Designing a minibinder against DNA polymerase III subunit delta

The surface our binder covers on DNA polymerase III subunit delta, from Staphylococcus aureus, is built mostly of helices. Leucines, isoleucines and tyrosines lie among polar side chains, with many lysines and arginines around them. The binder has 80 residues and three helices. Every structure and every conclusion about binding here comes from computation, not measurement.

Target sequence: VHTRRKKEQAIHLVKDLITMKEEPIKLLALITSNYRLFYQCKILSQKGYSGQQIAKTIGVHPYRVKLALGQVRHYQLDELLNIIDACAETDYKLKSSYMDKQLILELFILSL

Starting binder: DEEDEEDRETVEILLALLKFLAEYQDAEDESDRNLFSLVMTLAYDYMVELTPSTDPEIREEVYALWDMFMEVWDRWEDRR

Folding the sequences together gives this model.
């Protein structure tokens, strides 16, 4: 009950962002960019790079890398690749589908 | 002005995102973890977007939101 209610609340908050602040294509690009950052941080961390070395290598602010490293501890590389693949599929749908763009992105967010 | 009005709407949404993150410390399901990461990402990006605001009231709120974000993140990291 509590977990399901929290997930529904999060979805409503993100829908508000989509409808009021961001176009679906731009929001998906943001999401995609962040999961690609997670993948890069995970790979480089496994190769022994420090957070500062990662930030310098990929050209991202060190604090953003620190946050990403904390988040990627909970992911496997395959999970990140699957999410990135889903982002790419959703991007294709947004650019080529007859369906409403907001609905396409909402369905993607629900599948996360 | 119109830019300030949009920034206030963003502050309200950002506060709701941070309250969600503060309550979402028991991310046990894979899908719940992904939503937590998404909300964290959006919250960070919006705080960065709001940080250069010149409206004094918005700036004060954004500073408080940064403090809240870092507290939420520290608690989440400490759970591990």
């Amino acid at each position: 009950v509590h977990t399901r209610r929290k997930k529904e609340q999060a979805i409503h908050l993100v829908k508000d962002l989509i409808t009021m602040k961001e176009e679906p294509i731009k929001l998906l690009a943001l999401i995609t960019s962040n999961y690609r950052l997670f993948y890069q941080c995970k790979i480089l961390s496994q190769k022994g790079y420090s957070g500062q070395q990662i930030a310098k290598t990929i050209g991202v602010h060190p604090y953003r890398v620190k946050l990403a490293l904390g988040q990627v501890r909970h992911y496997q590389l395959d999970e990140l690749l699957n999410i990135i693949d889903a982002c790419a599929e959703t991007d294709y749908k947004l650019k080529s589908s007859y369906m409403d763009k907001q609905l396409i992105l909402e369905l993607f967010i629900l599948s996360l | 002005d119109e830019e300030d009005e949009e920034d206030r709407e963003t502050v309200e949404i950002l506060l709701a995102l941070l309250k969600f993150l503060a309550e979402y410390q028991d991310a046990e399901d894979e899908s719940d973890r992904n939503l937590f990461s998404l909300v964290m990402t959006l919250a960070y990006d919006y705080m960065v977007e709001l940080t250069p605001s010149t409206d004094p009231e918005i700036r004060e709120e954004v500073y408080a939101l940064w403090d809240m974000f870092m507290e939420v993140w520290d608690r989440w990291e400490d759970r591990r």

Each mutant is made from, and compared with, the best design so far, which we call the template. Swaps always refer to the binder.

What does Leu38Ile/Trp73Tyr, in the second and third helices, do to the starting design?

Result: The pair is expected to enhance affinity, and the mutant becomes the template. Binder Trp73 lies against target Leu67 and Gly70; tyrosine keeps the Leu67 contact and adds a hydrogen bond to that residue's backbone. Ile38 still touches target Ile31 but gives up Ile109. The new bond may help, though we cannot divide the credit between the swaps.

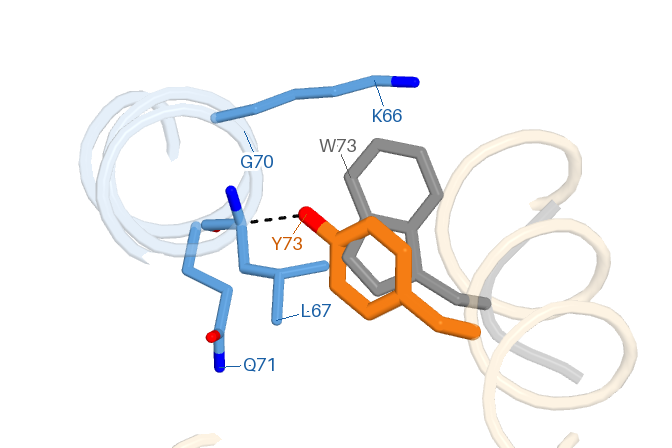
Trp73Tyr beside target Lys66, Leu67, Gly70 and Gln71, with the old side chain gray, the new one orange and target residues blue. Dashes in these pictures mark polar contacts in a single prediction; some don't hold up in repeat predictions, and the text doesn't count them.

How does Met40Asp/Arg80Met, in the second helix and at the chain's end, compare?

Result: This mutant is predicted to bind much more weakly, so we keep the template. Binder Arg80 rests on target His74, whereas methionine only grazes Arg73. Asp40 gains a hydrogen bond to target Gln71, but puts a charge where methionine lay loosely near Leu67. Binder Tyr73 also loses its bond to the Leu67 backbone. Either swap could be responsible.

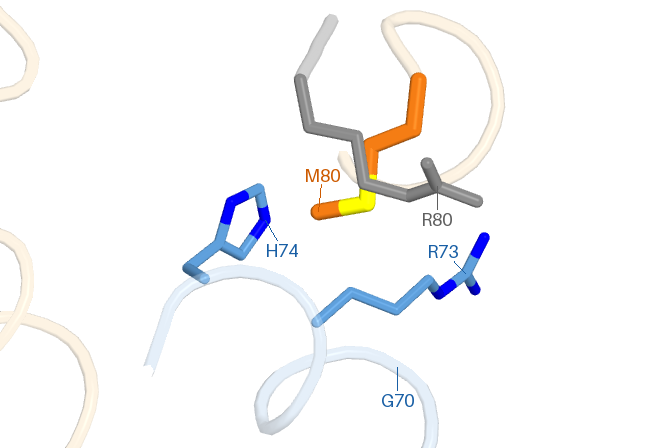
Arg80Met with target Gly70, Arg73 and His74.

What about Glu6Arg/Asp45Tyr, in the first and second helices?

Result: These swaps are predicted to stabilize the complex, and both are carried forward. Binder Asp45 touches target Leu30 alone, while tyrosine lies against both Leu30 and Lys26 and hydrogen bonds to the lysine. A ring with a hydroxyl suits such greasy and polar neighbors. Arg6 just brushes target Met20, where glutamate had no steady contact. Tyrosine is the likelier contributor, but it is not tested alone.

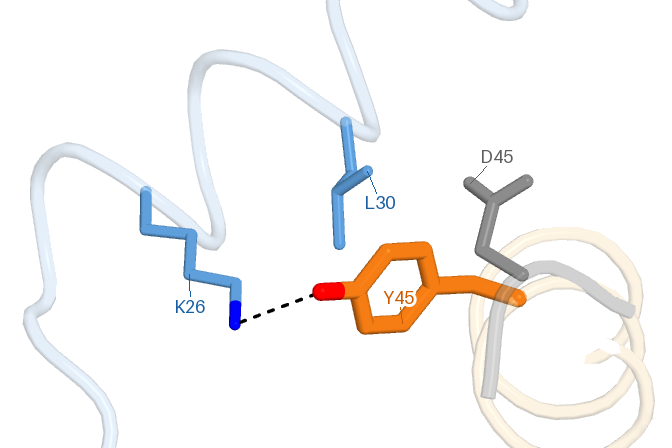
Asp45Tyr with target Lys26 and Leu30.

What happens with Leu35Gln/Glu49Arg, both in the second helix?

Result: Predicted affinity is about the same, and the template stays. Binder Leu35 contacts target Lys6 and Lys7; glutamine contacts Lys7 and Ala10. Unlike the glutamate it replaces, Arg49 reaches the target, forming a salt bridge with Glu22, but it also approaches the positive Lys26. Attraction and repulsion may cancel.

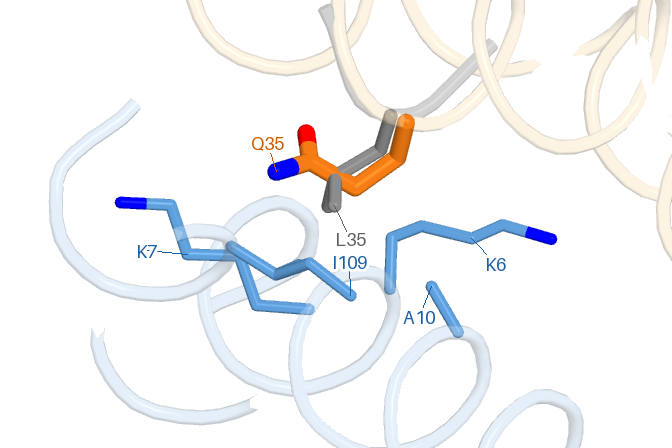
Leu35Gln with target Lys6, Lys7, Ala10 and Ile109.

What do you expect from Asn34Phe, in the second helix?

Result: The swap is expected to reduce affinity and is dropped. The side chain of binder Asn34 hydrogen bonds to target Tyr35 and Tyr75 and touches Leu112. Phenylalanine loses those bonds while nestling against Tyr75, Ile83 and Leu112. Elsewhere, binder Arg33 loses its packing against target His74, and binder Phe20 against target Ala10. The bulky ring may disturb how the binder sits.

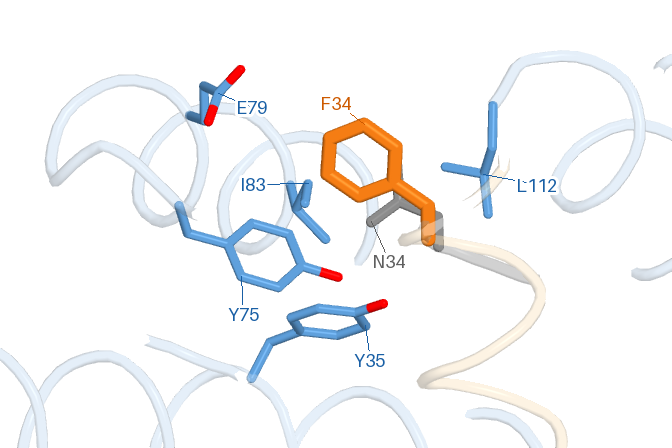
Asn34Phe among target Tyr35, Tyr75, Glu79, Ile83 and Leu112.

What if we remove a side chain from the same helix, with Thr41Gly?

Result: The complex is predicted to be about as stable as before, so the template is retained. Binder Thr41 hydrogen bonds to target Asn34 and Arg64, which glycine hardly reaches. The backbone of binder Ser37 picks up a bond to target Asn34, perhaps compensating. Hydrogen bonds can be worth little when water would satisfy the same groups.

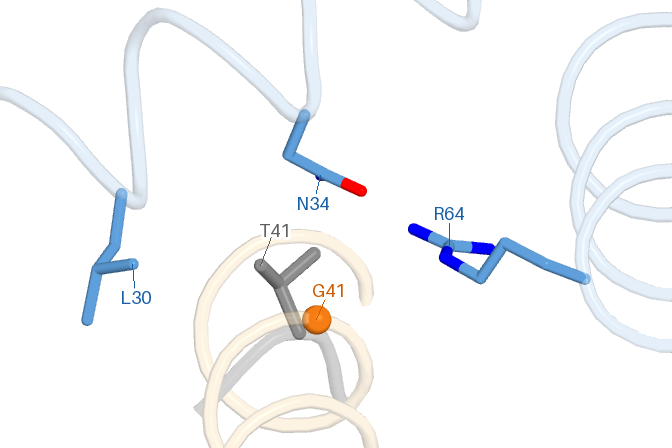
Thr41Gly with target Leu30, Asn34 and Arg64.

How does Phe20Trp/Leu35Gln, spanning the first two helices, fare?

Result: No clear change in affinity is expected, and neither swap is kept. Binder Phe20 covers target Lys6, Gln9, Ala10 and Leu13. Tryptophan adds a hydrogen bond to Gln9 but loses Ala10 and the backbone bond to Lys6. Gln35 again trades target Lys6 for Ala10, this time also bonding to the Ile109 backbone. Gains and losses appear to balance.

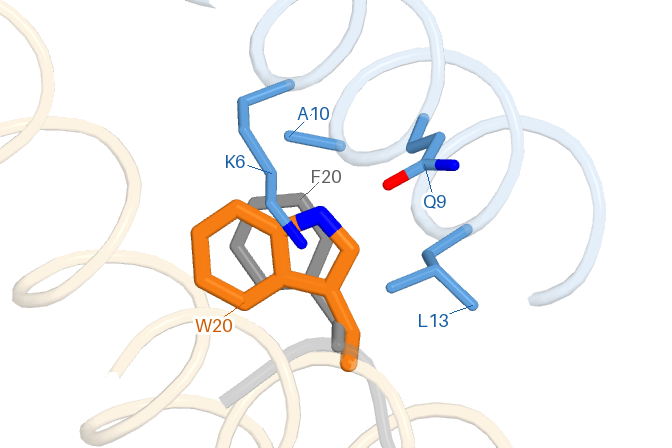
Phe20Trp with target Lys6, Gln9, Ala10 and Leu13.

What follows from Phe69Lys, in the third helix?

Result: The mutant is predicted to bind more weakly, and we set it aside. Binder Phe69 sits against target Tyr63 and Leu67, while lysine makes only glancing contact with them. A flexible, charged side chain is probably a poor substitute for a flat ring on this hydrophobic patch.

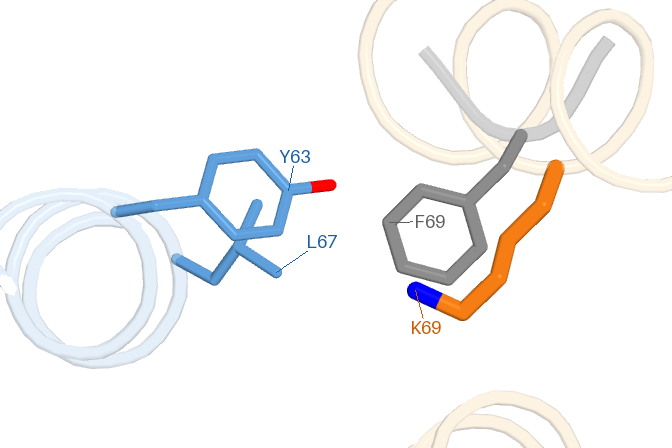
Phe69Lys with target Tyr63 and Leu67.

And Ser37Arg/Arg80Met, in the second helix and at the chain's end?

Result: The pair is predicted to destabilize the complex severely and is not adopted. Binder Ser37 fits against target Phe38 and hydrogen bonds to Gln71 and Tyr75. With arginine, these contacts vanish and the binder shifts, leaving Arg37 skimming target Ile109. Met80 loses target His74 and finds no steady partner. Arginine may be too large for the serine's site, but Arg80Met has now appeared in two much poorer mutants and could also be the cause.

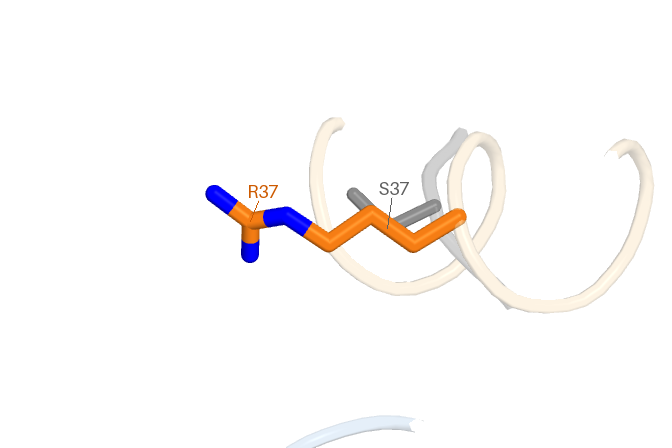
Ser37Arg, with the template binder laid onto the mutant's pose and no target residues drawn.

What does Glu30Ser/Asn34Ile do in the second helix?

Result: Predicted binding is essentially unchanged, and the template stands. Ser30 removes a negative charge close to target Glu79, along with most of that contact. Ile34, like phenylalanine earlier, gives up the side-chain bonds to target Tyr35 and Tyr75 and lies against Tyr75, Ile83 and Leu112. Those bonds therefore seem replaceable. Isoleucine may fit better than the ring, or Ser30 may mask a cost.

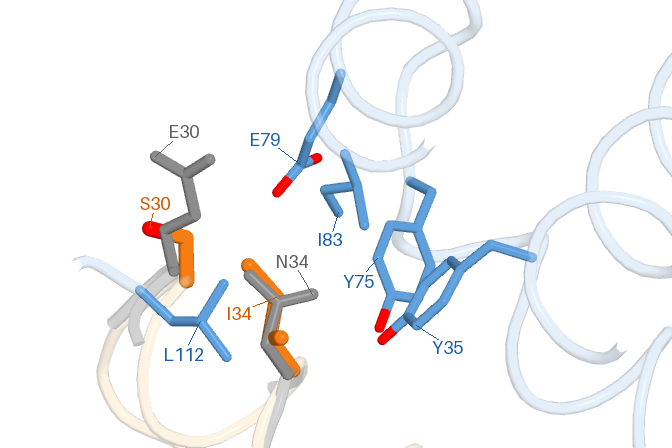
Asn34Ile and Glu30Ser with target Tyr35, Tyr75, Glu79, Ile83 and Leu112.

What if two familiar swaps are combined as Glu30Ser/Thr41Gly?

Result: Affinity is expected to stay level, so neither is taken up. Ser30 has no steady contact with the target, and Gly41 again forfeits the bonds to target Asn34 and Arg64. Since Thr41Gly alone is neutral too, relieving the repulsion from target Glu79 seems to bring little.

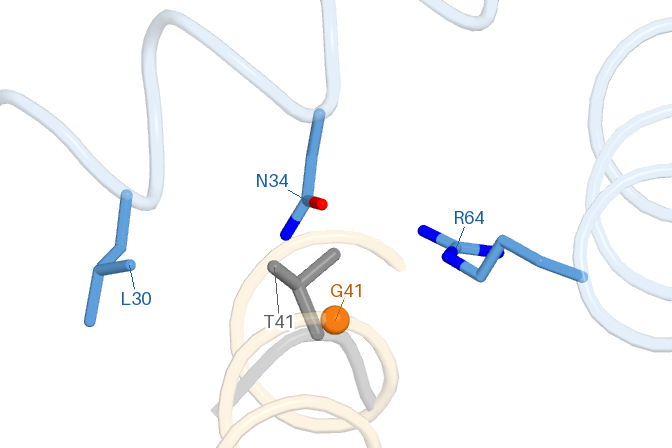
Thr41Gly beside target Leu30, Asn34 and Arg64.

How does Leu35Glu/Thr41Val, also in the second helix, turn out?

Result: This pair is expected to reduce affinity sharply and is discarded. The mutant cannot be placed reliably on the target, so we have no new contacts to read. Binder Leu35 touches target Lys6 and Lys7, which might seem to invite glutamate, but hydrophobic residues such as Ile109 are also near. Valine keeps threonine's bulk without the hydroxyl that bonds to target Asn34 and Arg64. Either change might be costly.

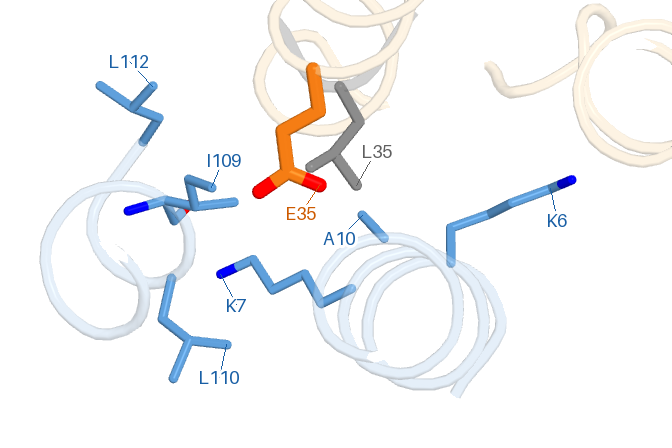
Leu35Glu laid onto the template's pose, with target Lys6, Lys7, Ala10, Ile109, Leu110 and Leu112.

What would you guess for Leu42His/Tyr73Glu, in the second and third helices?

Result: Far weaker binding is predicted, and we stay with the template. Again, no trustworthy binding arrangement emerges. In the template, Leu42 meets target Leu30, while Tyr73 covers target Leu67 and bonds to the backbone of Lys66 and Leu67. Both swaps put more polar groups against leucines, a plausible penalty that we cannot assign to either alone.

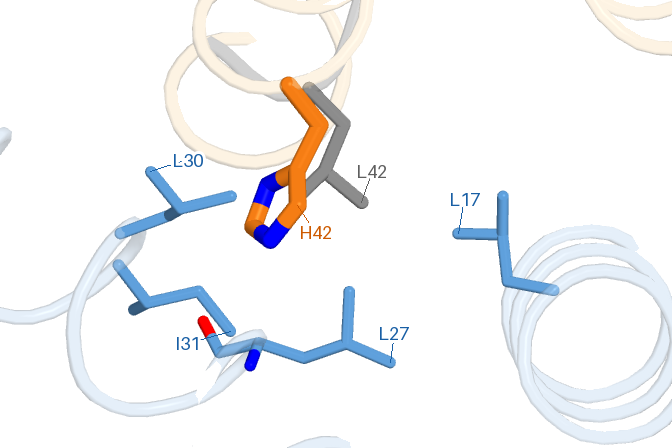
Leu42His laid onto the template's pose, with target Leu17, Leu27, Leu30 and Ile31.

What is the effect of Tyr46Met, in the second helix?

Result: It is predicted to destabilize the complex, so tyrosine stays. Binder Tyr46 touches target Leu17 and Glu22 and hydrogen bonds to the glutamate. Methionine keeps only the Leu17 contact, and several backbone hydrogen bonds elsewhere in the interface disappear. This site seems to favor a side chain that serves both neighbors.

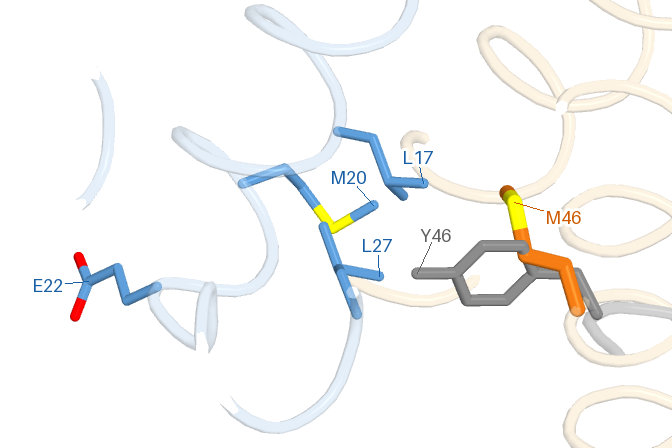
Tyr46Met with target Leu17, Met20, Glu22 and Leu27.

What about Arg33Asp/Asp74Glu, in the second and third helices?

Result: The mutant is predicted to bind about as tightly as the template, which we retain. Binder Arg33 forms a salt bridge with target Glu79 and contacts His74 and Tyr75; aspartate keeps only the interactions with Tyr75. Binder Asp74 grazes target Lys66, and glutamate has no steady partner. The contacts do not explain why the losses cost so little.

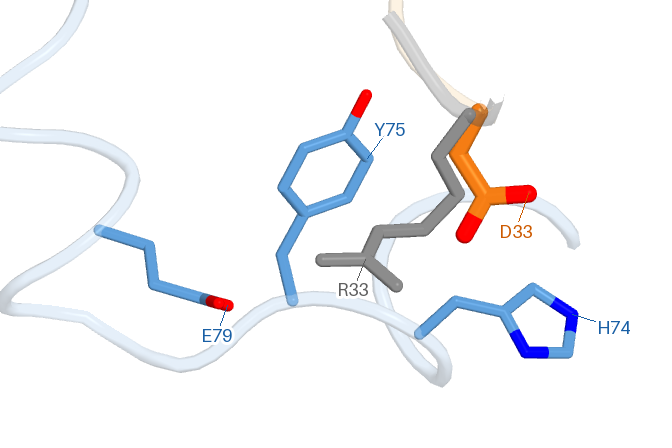
Arg33Asp with target His74, Tyr75 and Glu79.

How does Leu17Met, in the first helix, compare?

Result: This swap is expected to enhance affinity, and it enters the template. Binder Leu17 touches target Leu13, while the longer methionine reaches both Leu13 and target Leu17, probably filling the space between the proteins more fully. Elsewhere, binder Arg6 settles against target Met20, and binder Glu77 gains a salt bridge with target Lys66.

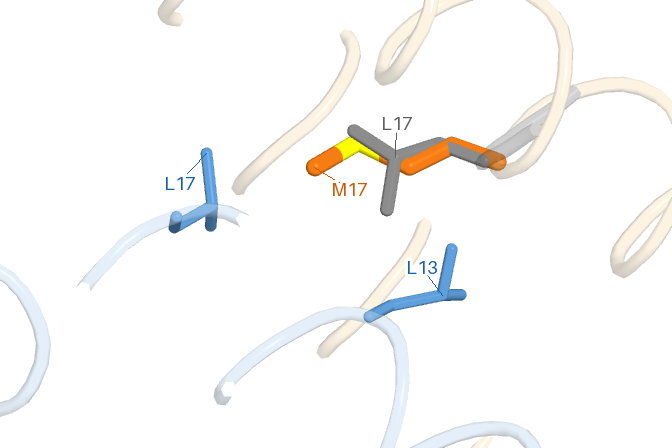
Leu17Met with target Leu13 and Leu17.

The best design overall carries Glu6Arg/Leu17Met/Leu38Ile/Asp45Tyr/Trp73Tyr. It is predicted to bind much more tightly than the starting design, with a confidently modelled interface.

Final binder: DEEDERDRETVEILLAMLKFLAEYQDAEDESDRNLFSIVMTLAYYYMVELTPSTDPEIREEVYALWDMFMEVYDRWEDRR

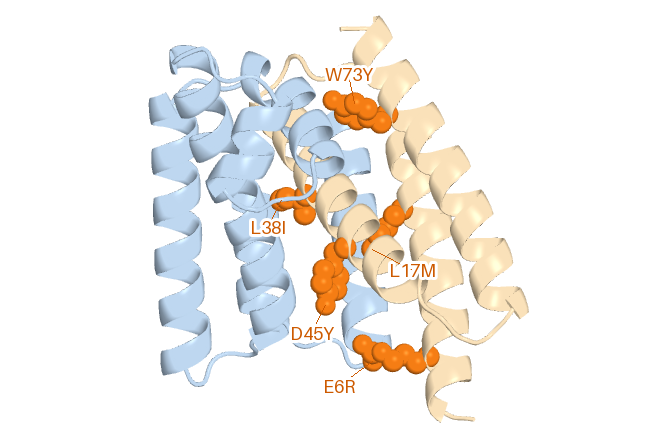
The whole final complex, with the target pale blue, the binder pale orange and side chains that differ from the start as orange spheres.

So what does this target want from a binder? The predictions favor hydrophobic cover for its leucines: binder Met17 against target Leu13 and Leu17, and an aromatic ring at binder position 69 against target Tyr63 and Leu67. Where greasy and polar groups meet, they favor tyrosine, with binder Tyr46 at target Leu17 and Glu22, Tyr45 at Lys26 and Leu30, and Tyr73 at Leu67 and its backbone. Only Tyr46 among these three is tested alone.

On evidence from paired swaps, the predictions also favor keeping binder position 37 small and polar, positions 38, 40 and 42 hydrophobic, and Arg80 against target His74. Binder positions 20, 30, 33, 35, 41 and 49 tolerate some change, and gaining or losing a salt bridge with the target is no sure guide.

They argue against phenylalanine at binder position 34, lysine at 69 and methionine at 46. Less certainly, they also disfavor acidic side chains at 35, 40 and 73, arginine at 37, valine at 41, histidine at 42 and methionine at 80.